The target is 60S ribosomal protein L41 from Ochrophyta: MQIFVGSNAYEVDPSTSVEALKLQIENAEFVPAHQICLMNGADELEEGTLETNGVEGDDALEMRMAVTSGMRKKWKKKRMRRLRRKRRKMRQRAR

The starting antibody Fv, with heavy (H:) and light (L:) chains each numbered sequentially: VH: QVQLVQSGAEVKKPGASVKVSCKAFGYTFTYYSIHWVRQAPGQGLEWVGWIRPYNGKTNYAQKFQGRVTMTRDTSISTAYMELSRLRSDDTAVYYCARRGGFGQPGGIWGQGTMVTVSS VL: DIQMTQSPSSVSASVGDRVTIACRASESISNYLNWYQQRPGKAPQLLIYAASNLESGVPSRFSGSGSGTDFTLTINSLQPEDFATYYCQQYYGKRPTFGGGTKLEIK

The two are predicted to dock like this:
């Protein structure tokens, strides 16, 4: 299936992981995959597959850059805290 | 060509159930949600729910919880909506719909199925 | 659920007129808004997606604008074939919702 990240098209499958998509973007757009934050509306895609995040054909995602060079460990730790908070919020929202 | 073809009109009595089918053509059925939308005579559009054919996950409008069941058969690219315990105010045209073409969310709608509930 | 409010509920206009239809969301939906045209006895047809993008084959006299909570559909130089009912629809939330519709009558 095709999806969009910004104005760029990507060929993916519902079973494609979020990490695999970030690697496709890294290869196509020359940005580090772990600096990529993907947004679908208000929701960040952090883990799982496109399907588990509710992404379907022709969806448009927003890409944001999360980190500066030289802060990899601090960024990973901050990312893990955000992920734990988001999981709690998703359970409360019944998505 | 991409299209959705629905089953024919149905006449039902109050308390019965109806099952409407929606067959997809011209695209990979499992890649897009199928939405069900109804329209009572002279009224606006009302979203009933969606199904994701990839895994069968559903989401129903609160009004229809407990009365609607959406299913699919991926081997024949067909979605189904079953509405039970029918009332006269369930009389409506029922549409299935999918998002449209490459690069742009477009509406691909079935032709509609008239369901008439009368005593 | 996100409530969609359309105004006016109906409008009467002449061929060549400019018509504007408003849609308001109960909370921000960014630009995740569609506009549909429905002619009597027909299924709805998508006119505009993502608030402002024309669907393929839609005449350029149609335009959409807005983001957040307030959106408009504009028809420049109204034509006889534009007699129809128009619906906005949000797809930001898990459960899409429609506005109540605007019936456009041509004098």
């Amino acid at each position: 299936m095709q999806i969009f990240v910004g104005s760029n098209a990507y060929e993916v499958d519902p079973s494609t992981s979020v990490e695999a998509l970030k690697l496709q973007i890294e290869n196509a757009e020359f940005v580090p995959a772990h600096q990529i934050c993907l947004m679908n509306g208000a929701d960040e895609l952090e883990e799982g597959t496109l399907e588990t995040n509710g992404v379907e054909g022709d969806d448009a995602l927003e890409m944001r850059m999360a980190v500066t060079s030289g802060m990899r460990k601090k960024w990973k730790k901050k990312r893990m805290r955000r992920l734990r908070r988001k999981r709690r919020k998703m359970r409360q929202r019944a998505r | 060509q991409v299209q959705l073809v629905q089953s024919g009109a149905e006449v039902k009595k109050p308390g019965a159930s109806v099952k409407v089918s929606c067959k997809a053509f011209g695209y990979t059925f499992t890649y897009y949600s199928i939405h069900w939308v109804r329209q009572a005579p002279g009224q606006g559009l009302e979203w009933v729910g969606w199904i994701r054919p990839y895994n069968g996950k559903t989401n129903y409008a609160q009004k229809f919880q407990g009365r609607v069941t959406m299913t699919r058969d991926t081997s024949i690219s067909t979605a189904y909506m079953e509405l039970s315990r029918l009332r006269s105010d369930d009389t409506a045209v029922y549409y299935c719909a999918r998002r449209g073409g490459f690069g742009q969310p477009g509406g691909i709608w079935g032709q509609g199925t008239m369901v008439t509930v009368s005593s | 659920d996100i409530q969609m409010t359309q105004s006016p509920s109906s409008v009467s206009a002449s061929v060549g007129d400019r018509v504007t239809i408003a849609c308001r969301a109960s909370e921000s939906i960014s630009n995740y808004l569609n506009w549909y045209q429905q002619r009597p006895g027909k299924a709805p047809q998508l006119l505009i997606y993502a608030a402002s993008n024309l669907e393929s084959g839609v005449p350029s006299r149609f335009s959409g604008s807005g983001s957040g909570t307030d959106f408009t559909l504009t028809i420049n130089s109204l034509q006889p074939e534009d007699f129809a009912t128009y619906y906005c629809q949000q797809y930001y939330g898990k459960r899409p919702t429609f506005g109540g519709g605007t019936k456009l009558e041509i004098k």

All structures here are computed rather than measured, so every effect on binding is a prediction.

## Variant 1

Consider H:S33K, which replaces a serine whose side chain and backbone both hydrogen-bond to target E56. Does it raise, lower, or preserve predicted binding?

Result: Lowers it, so the starting design remains the current lead. The lysine variant cannot be placed reliably, but this position may need a small side chain.

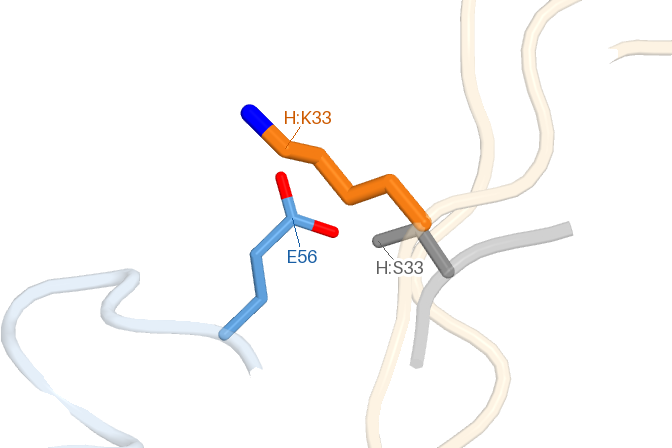
H:S33K beside target E56, with the old side chain gray, the new one orange and the target blue. The close-ups each come from a single predicted structure, whose polar contacts are dashed; some don't hold up in repeat predictions, and the text doesn't count them.

## Variant 2

H:R99 lies against target E56 and D59, forming a salt bridge with D59. Does the H:R99K variant hold on to the target more tightly?

Result: Seemingly yes, by prediction, and it becomes the current lead. Lysine keeps the salt bridge without arginine's packing. Its compact charged tip may suit this acidic loop better.

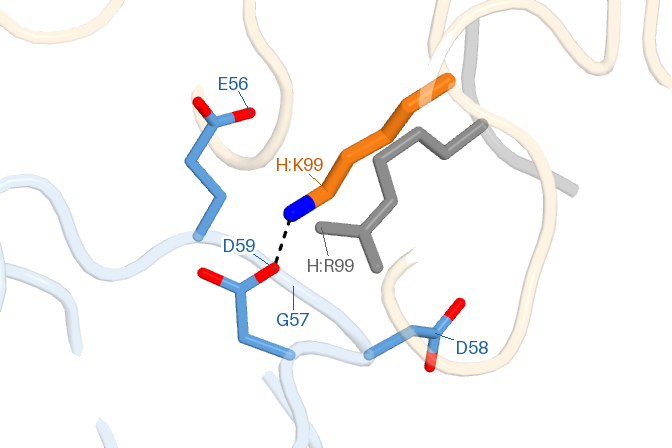
H:R99K with target E56, G57, D58 and D59.

## Variant 3

H:N55 touches and hydrogen-bonds to target E51. Is binding enhanced by the H:N55S variant?

Result: Yes, predicted binding is greatly enhanced, and the replacement is kept. Serine retains both contacts, while H:R52 gains a salt bridge to target E51 and a hydrogen bond to the target's V55 backbone. The smaller residue probably gives the arginine room.

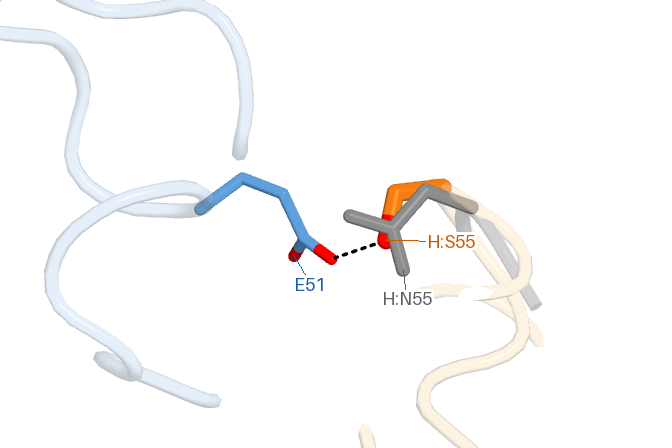
H:N55S beside target E51.

## Variant 4

Consider H:F102P, which replaces a phenylalanine that has no consistent target contact in the current lead. Does it raise, lower, or preserve predicted binding?

Result: Raises it, and the replacement joins H:N55S/H:R99K in the current lead. The binder repositions, proline meets target F4 and D58, and H:K99 also reaches D58. Proline may hold the loop in a favorable shape.

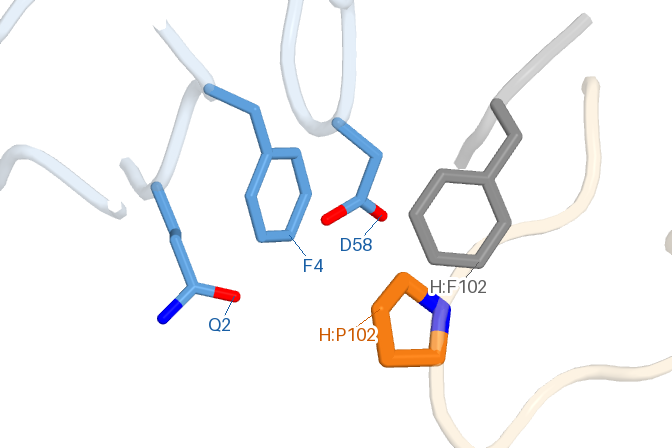
H:F102P with target Q2, F4 and D58.

## Variant 5

L:R95 makes no lasting contact with the target. Does the L:R95P variant hold on more tightly?

Result: Seemingly not; its predicted grip loosens, and the current lead stands. Proline makes no lasting contact either, though the binder moves. The contacts do not explain the loss.

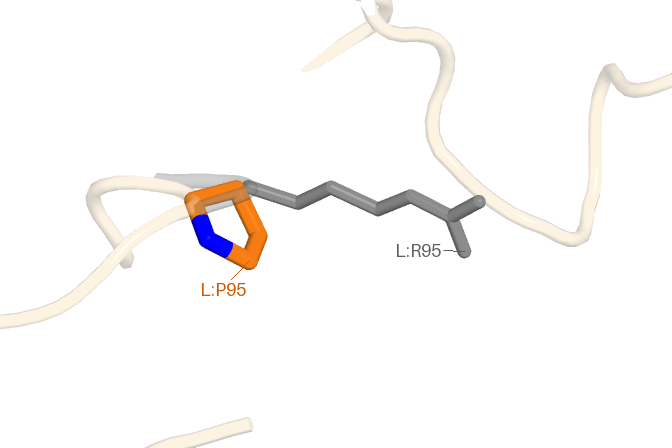
L:R95P, with no target residue close enough to show.

## Variant 6

H:R52 rests against target E51 and G54, forms a salt bridge with E51, and hydrogen-bonds to the G54 and V55 backbones. Is binding enhanced by H:R52H?

Result: No, predicted binding is greatly diminished. Histidine only touches target E51, and H:S55 loses its packing there, although H:Y54 reaches target S15. Shorter and mostly uncharged, histidine probably cannot sustain arginine's polar network.

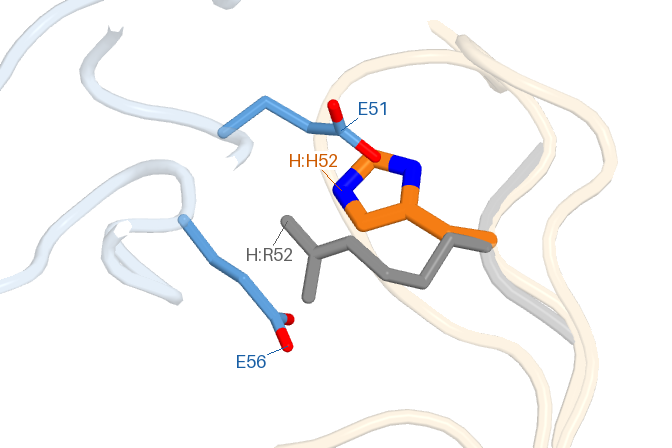
H:R52H with target E51 and E56.

## Variant 7

Consider H:S55N, replacing a serine that touches target E51 and hydrogen-bonds to it through both side chain and backbone. Does it raise, lower, or preserve predicted binding?

Result: Lowers it sharply. Asparagine keeps the packing and side-chain bond, but the backbone bond disappears and the binder shifts. As in variant 3, the smaller residue appears to fit better.

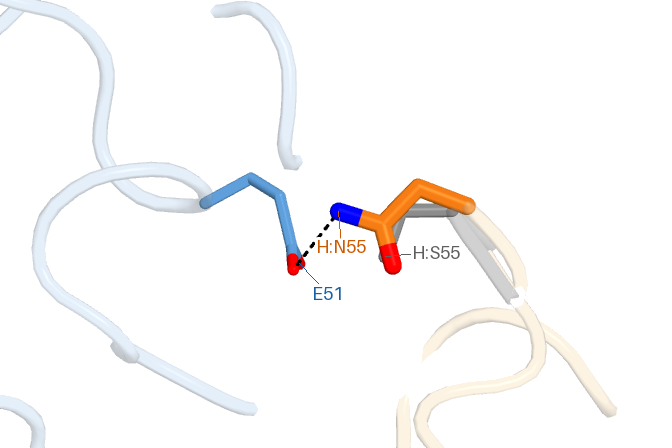
H:S55N beside target E51.

## Variant 8

H:Y31 lies against target M1 and P14 and shares a backbone-to-backbone hydrogen bond with target G57. Does the H:Y31K variant hold on more tightly?

Result: Seemingly not; its predicted grip loosens greatly. Lysine keeps the M1 and G57 contacts but misses P14, and H:K99 stops packing against target D58. A flexible, charged chain is probably a poor substitute for a ring across two nonpolar residues.

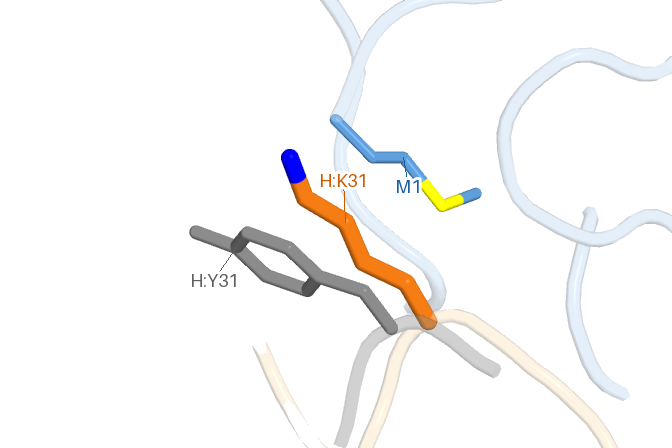
H:Y31K beside target M1.

## Variant 9

H:Y54 sits against target P14 and E51. Is binding enhanced by the H:Y54K variant?

Result: No, predicted binding is sharply diminished. Lysine touches both residues, but the binder moves, and H:R52 loses its salt bridge to target E51 and its contacts with target G54. A second positive charge may disturb the nearby arginine.

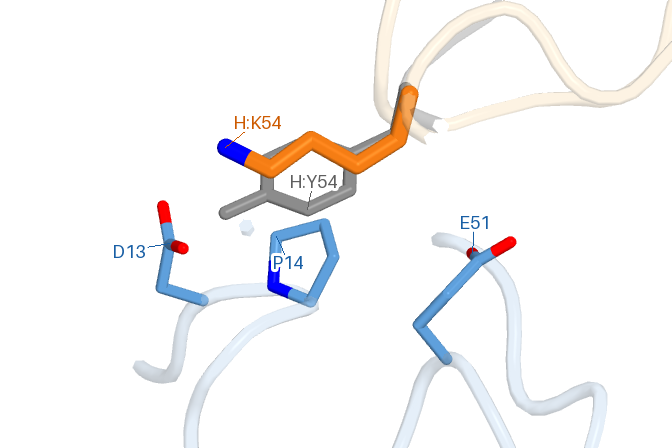
H:Y54K with target D13, P14 and E51.

## Variant 10

Consider H:P102D, replacing the proline that rests on target F4 and D58. Does it raise, lower, or preserve predicted binding?

Result: Lowers it. In a shifted pose, aspartate's backbone hydrogen-bonds to D58, but both packing contacts vanish. Losing the ring and bringing negative charge to an acidic loop probably both hurt.

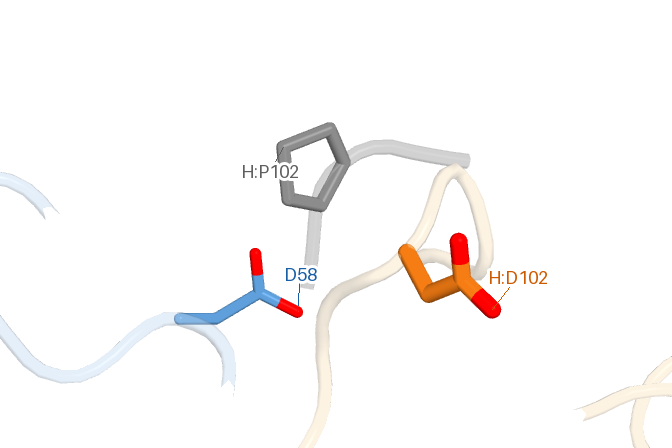
H:P102D beside target D58.

## Variant 11

H:Y31 spans target M1 and P14 while its backbone bonds to target G57. Does the H:Y31S variant hold on more tightly?

Result: Seemingly not; its modeled grip loosens. Serine retains the M1 and G57 contacts, and H:H35 now touches target R95. The missing P14 contact is the likely cost.

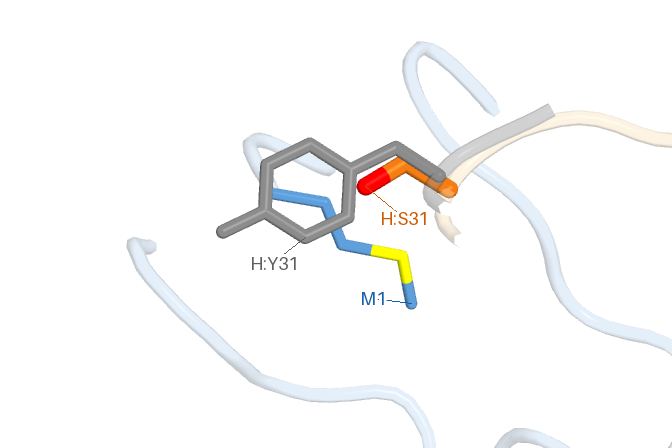
H:Y31S beside target M1.

## Variant 12

The ring of H:Y54 contacts target P14 and E51. Is binding enhanced by the H:Y54A variant?

Result: No, predicted binding is greatly diminished. Alanine reaches only P14, and the binder shifts. H:Y31 gains a hydrogen bond to the target backbone at M1, while H:R52 loses one at V55. A methyl group seems too small to support this part of the interface.

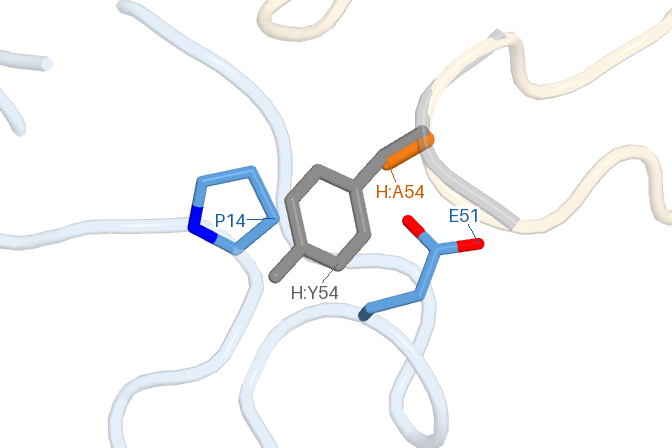
H:Y54A with target P14 and E51.

## Variant 13

Consider H:S55H, replacing the serine that sits against target E51 with two hydrogen bonds. Does it raise, lower, or preserve predicted binding?

Result: Lowers it greatly. Histidine touches E51 but makes neither bond. H:R52 gains a salt bridge to target E56, while H:K99 loses its packing against target D58. The ring is probably too bulky to bond as serine does.

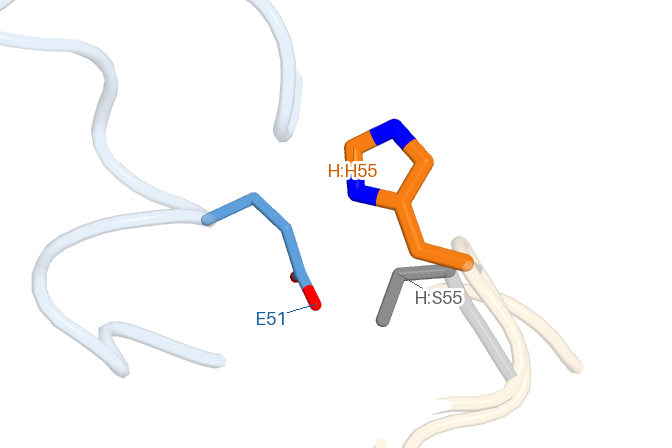
H:S55H beside target E51.

## Variant 14

In the current lead, H:Y54 leans on target P14 and E51. Does the H:Y54Q variant hold on more tightly?

Result: Seemingly not; its predicted grip loosens, though less than with lysine or alanine. Glutamine keeps both contacts in a shifted pose. Neutral and fairly long, it may partly stand in for tyrosine while lacking the ring's broad surface.

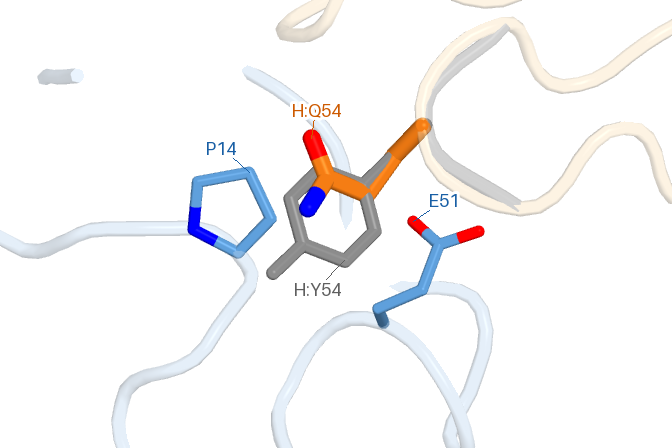
H:Y54Q with target P14 and E51.

## Variant 15

H:Y31 covers target M1 and P14 and bonds to the target's G57 backbone. Is binding enhanced by the H:Y31Q variant?

Result: No, predicted binding is sharply diminished. Glutamine keeps the M1 and G57 contacts, the binder shifts, and L:Y92 meets target G41. P14 contact is lost, as with lysine and serine, which suggests a shared cause. The contacts do not clearly explain why serine costs less.

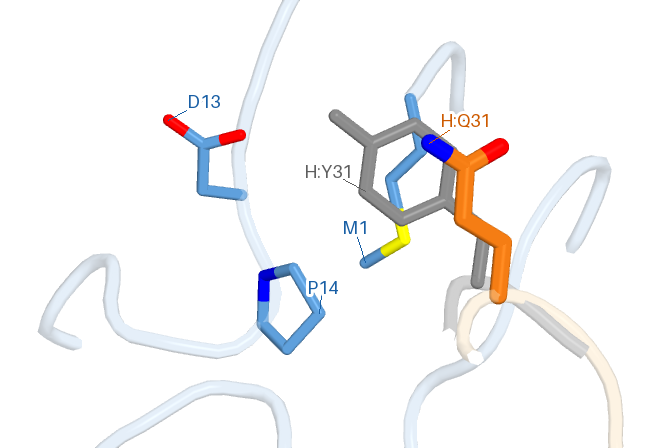
H:Y31Q with target M1, D13 and P14.

## Variant 16

Consider H:R52M, replacing the arginine that touches target E51 and G54, pairs with E51's charge, and bonds to the G54 and V55 backbones. Does it raise, lower, or preserve predicted binding?

Result: Lowers it sharply. Methionine still touches E51 and G54 but makes none of the polar bonds. The binder shifts, H:Y54 meets target S15, and H:S55 loses its packing against E51. Length alone appears insufficient without charge and hydrogen-bond donors.

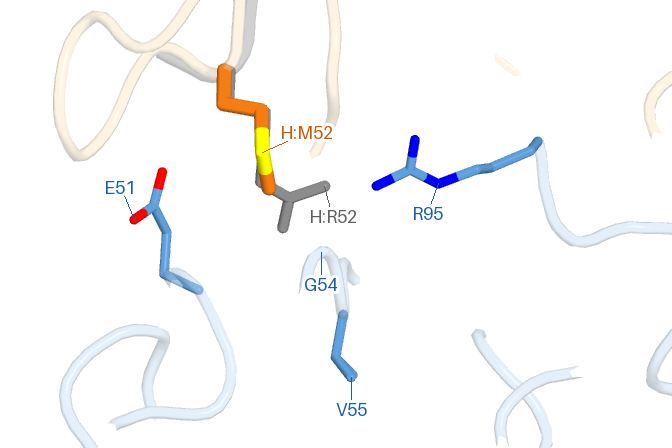
H:R52M with target E51, G54, V55 and R95.

## What the predictions favor

The best design of the series is variant 4, carrying H:N55S/H:R99K/H:F102P, with far better predicted binding than the start and a confidently modeled interface.

Its sequence: VH: QVQLVQSGAEVKKPGASVKVSCKAFGYTFTYYSIHWVRQAPGQGLEWVGWIRPYSGKTNYAQKFQGRVTMTRDTSISTAYMELSRLRSDDTAVYYCARKGGPGQPGGIWGQGTMVTVSS VL: DIQMTQSPSSVSASVGDRVTIACRASESISNYLNWYQQRPGKAPQLLIYAASNLESGVPSRFSGSGSGTDFTLTINSLQPEDFATYYCQQYYGKRPTFGGGTKLEIK

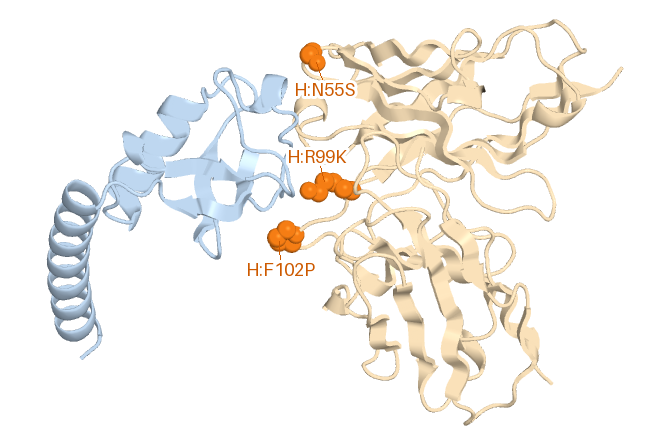
The final complex, with the target pale blue, the binder pale orange and the side chains of H:N55S/H:R99K/H:F102P as orange spheres.

The predictions favor a binder whose heavy chain meets the target's acidic residues with well-placed positive charges and small hydrogen-bonding groups. Target E51 is best served by arginine at H:52, which also bonds to the target backbone, and serine at H:55. The target loop from E56 to D59 suits serine at H:33 and lysine at H:99. H:Y32 also contacts that loop, but no variant tests it.

The nonpolar spots favor rings: tyrosine at H:31 across target M1 and P14, tyrosine at H:54 across P14 and E51, and proline at H:102 against F4 and D58.

The predictions disfavor enlarging either serine, removing the rings at H:31 or H:54, giving up the polar bonds of H:R52, and placing aspartate at H:102 or proline at L:95. Positive charge helps only where it fits: although the site is acidic, lysine at H:31, H:33 or H:54 weakens predicted binding.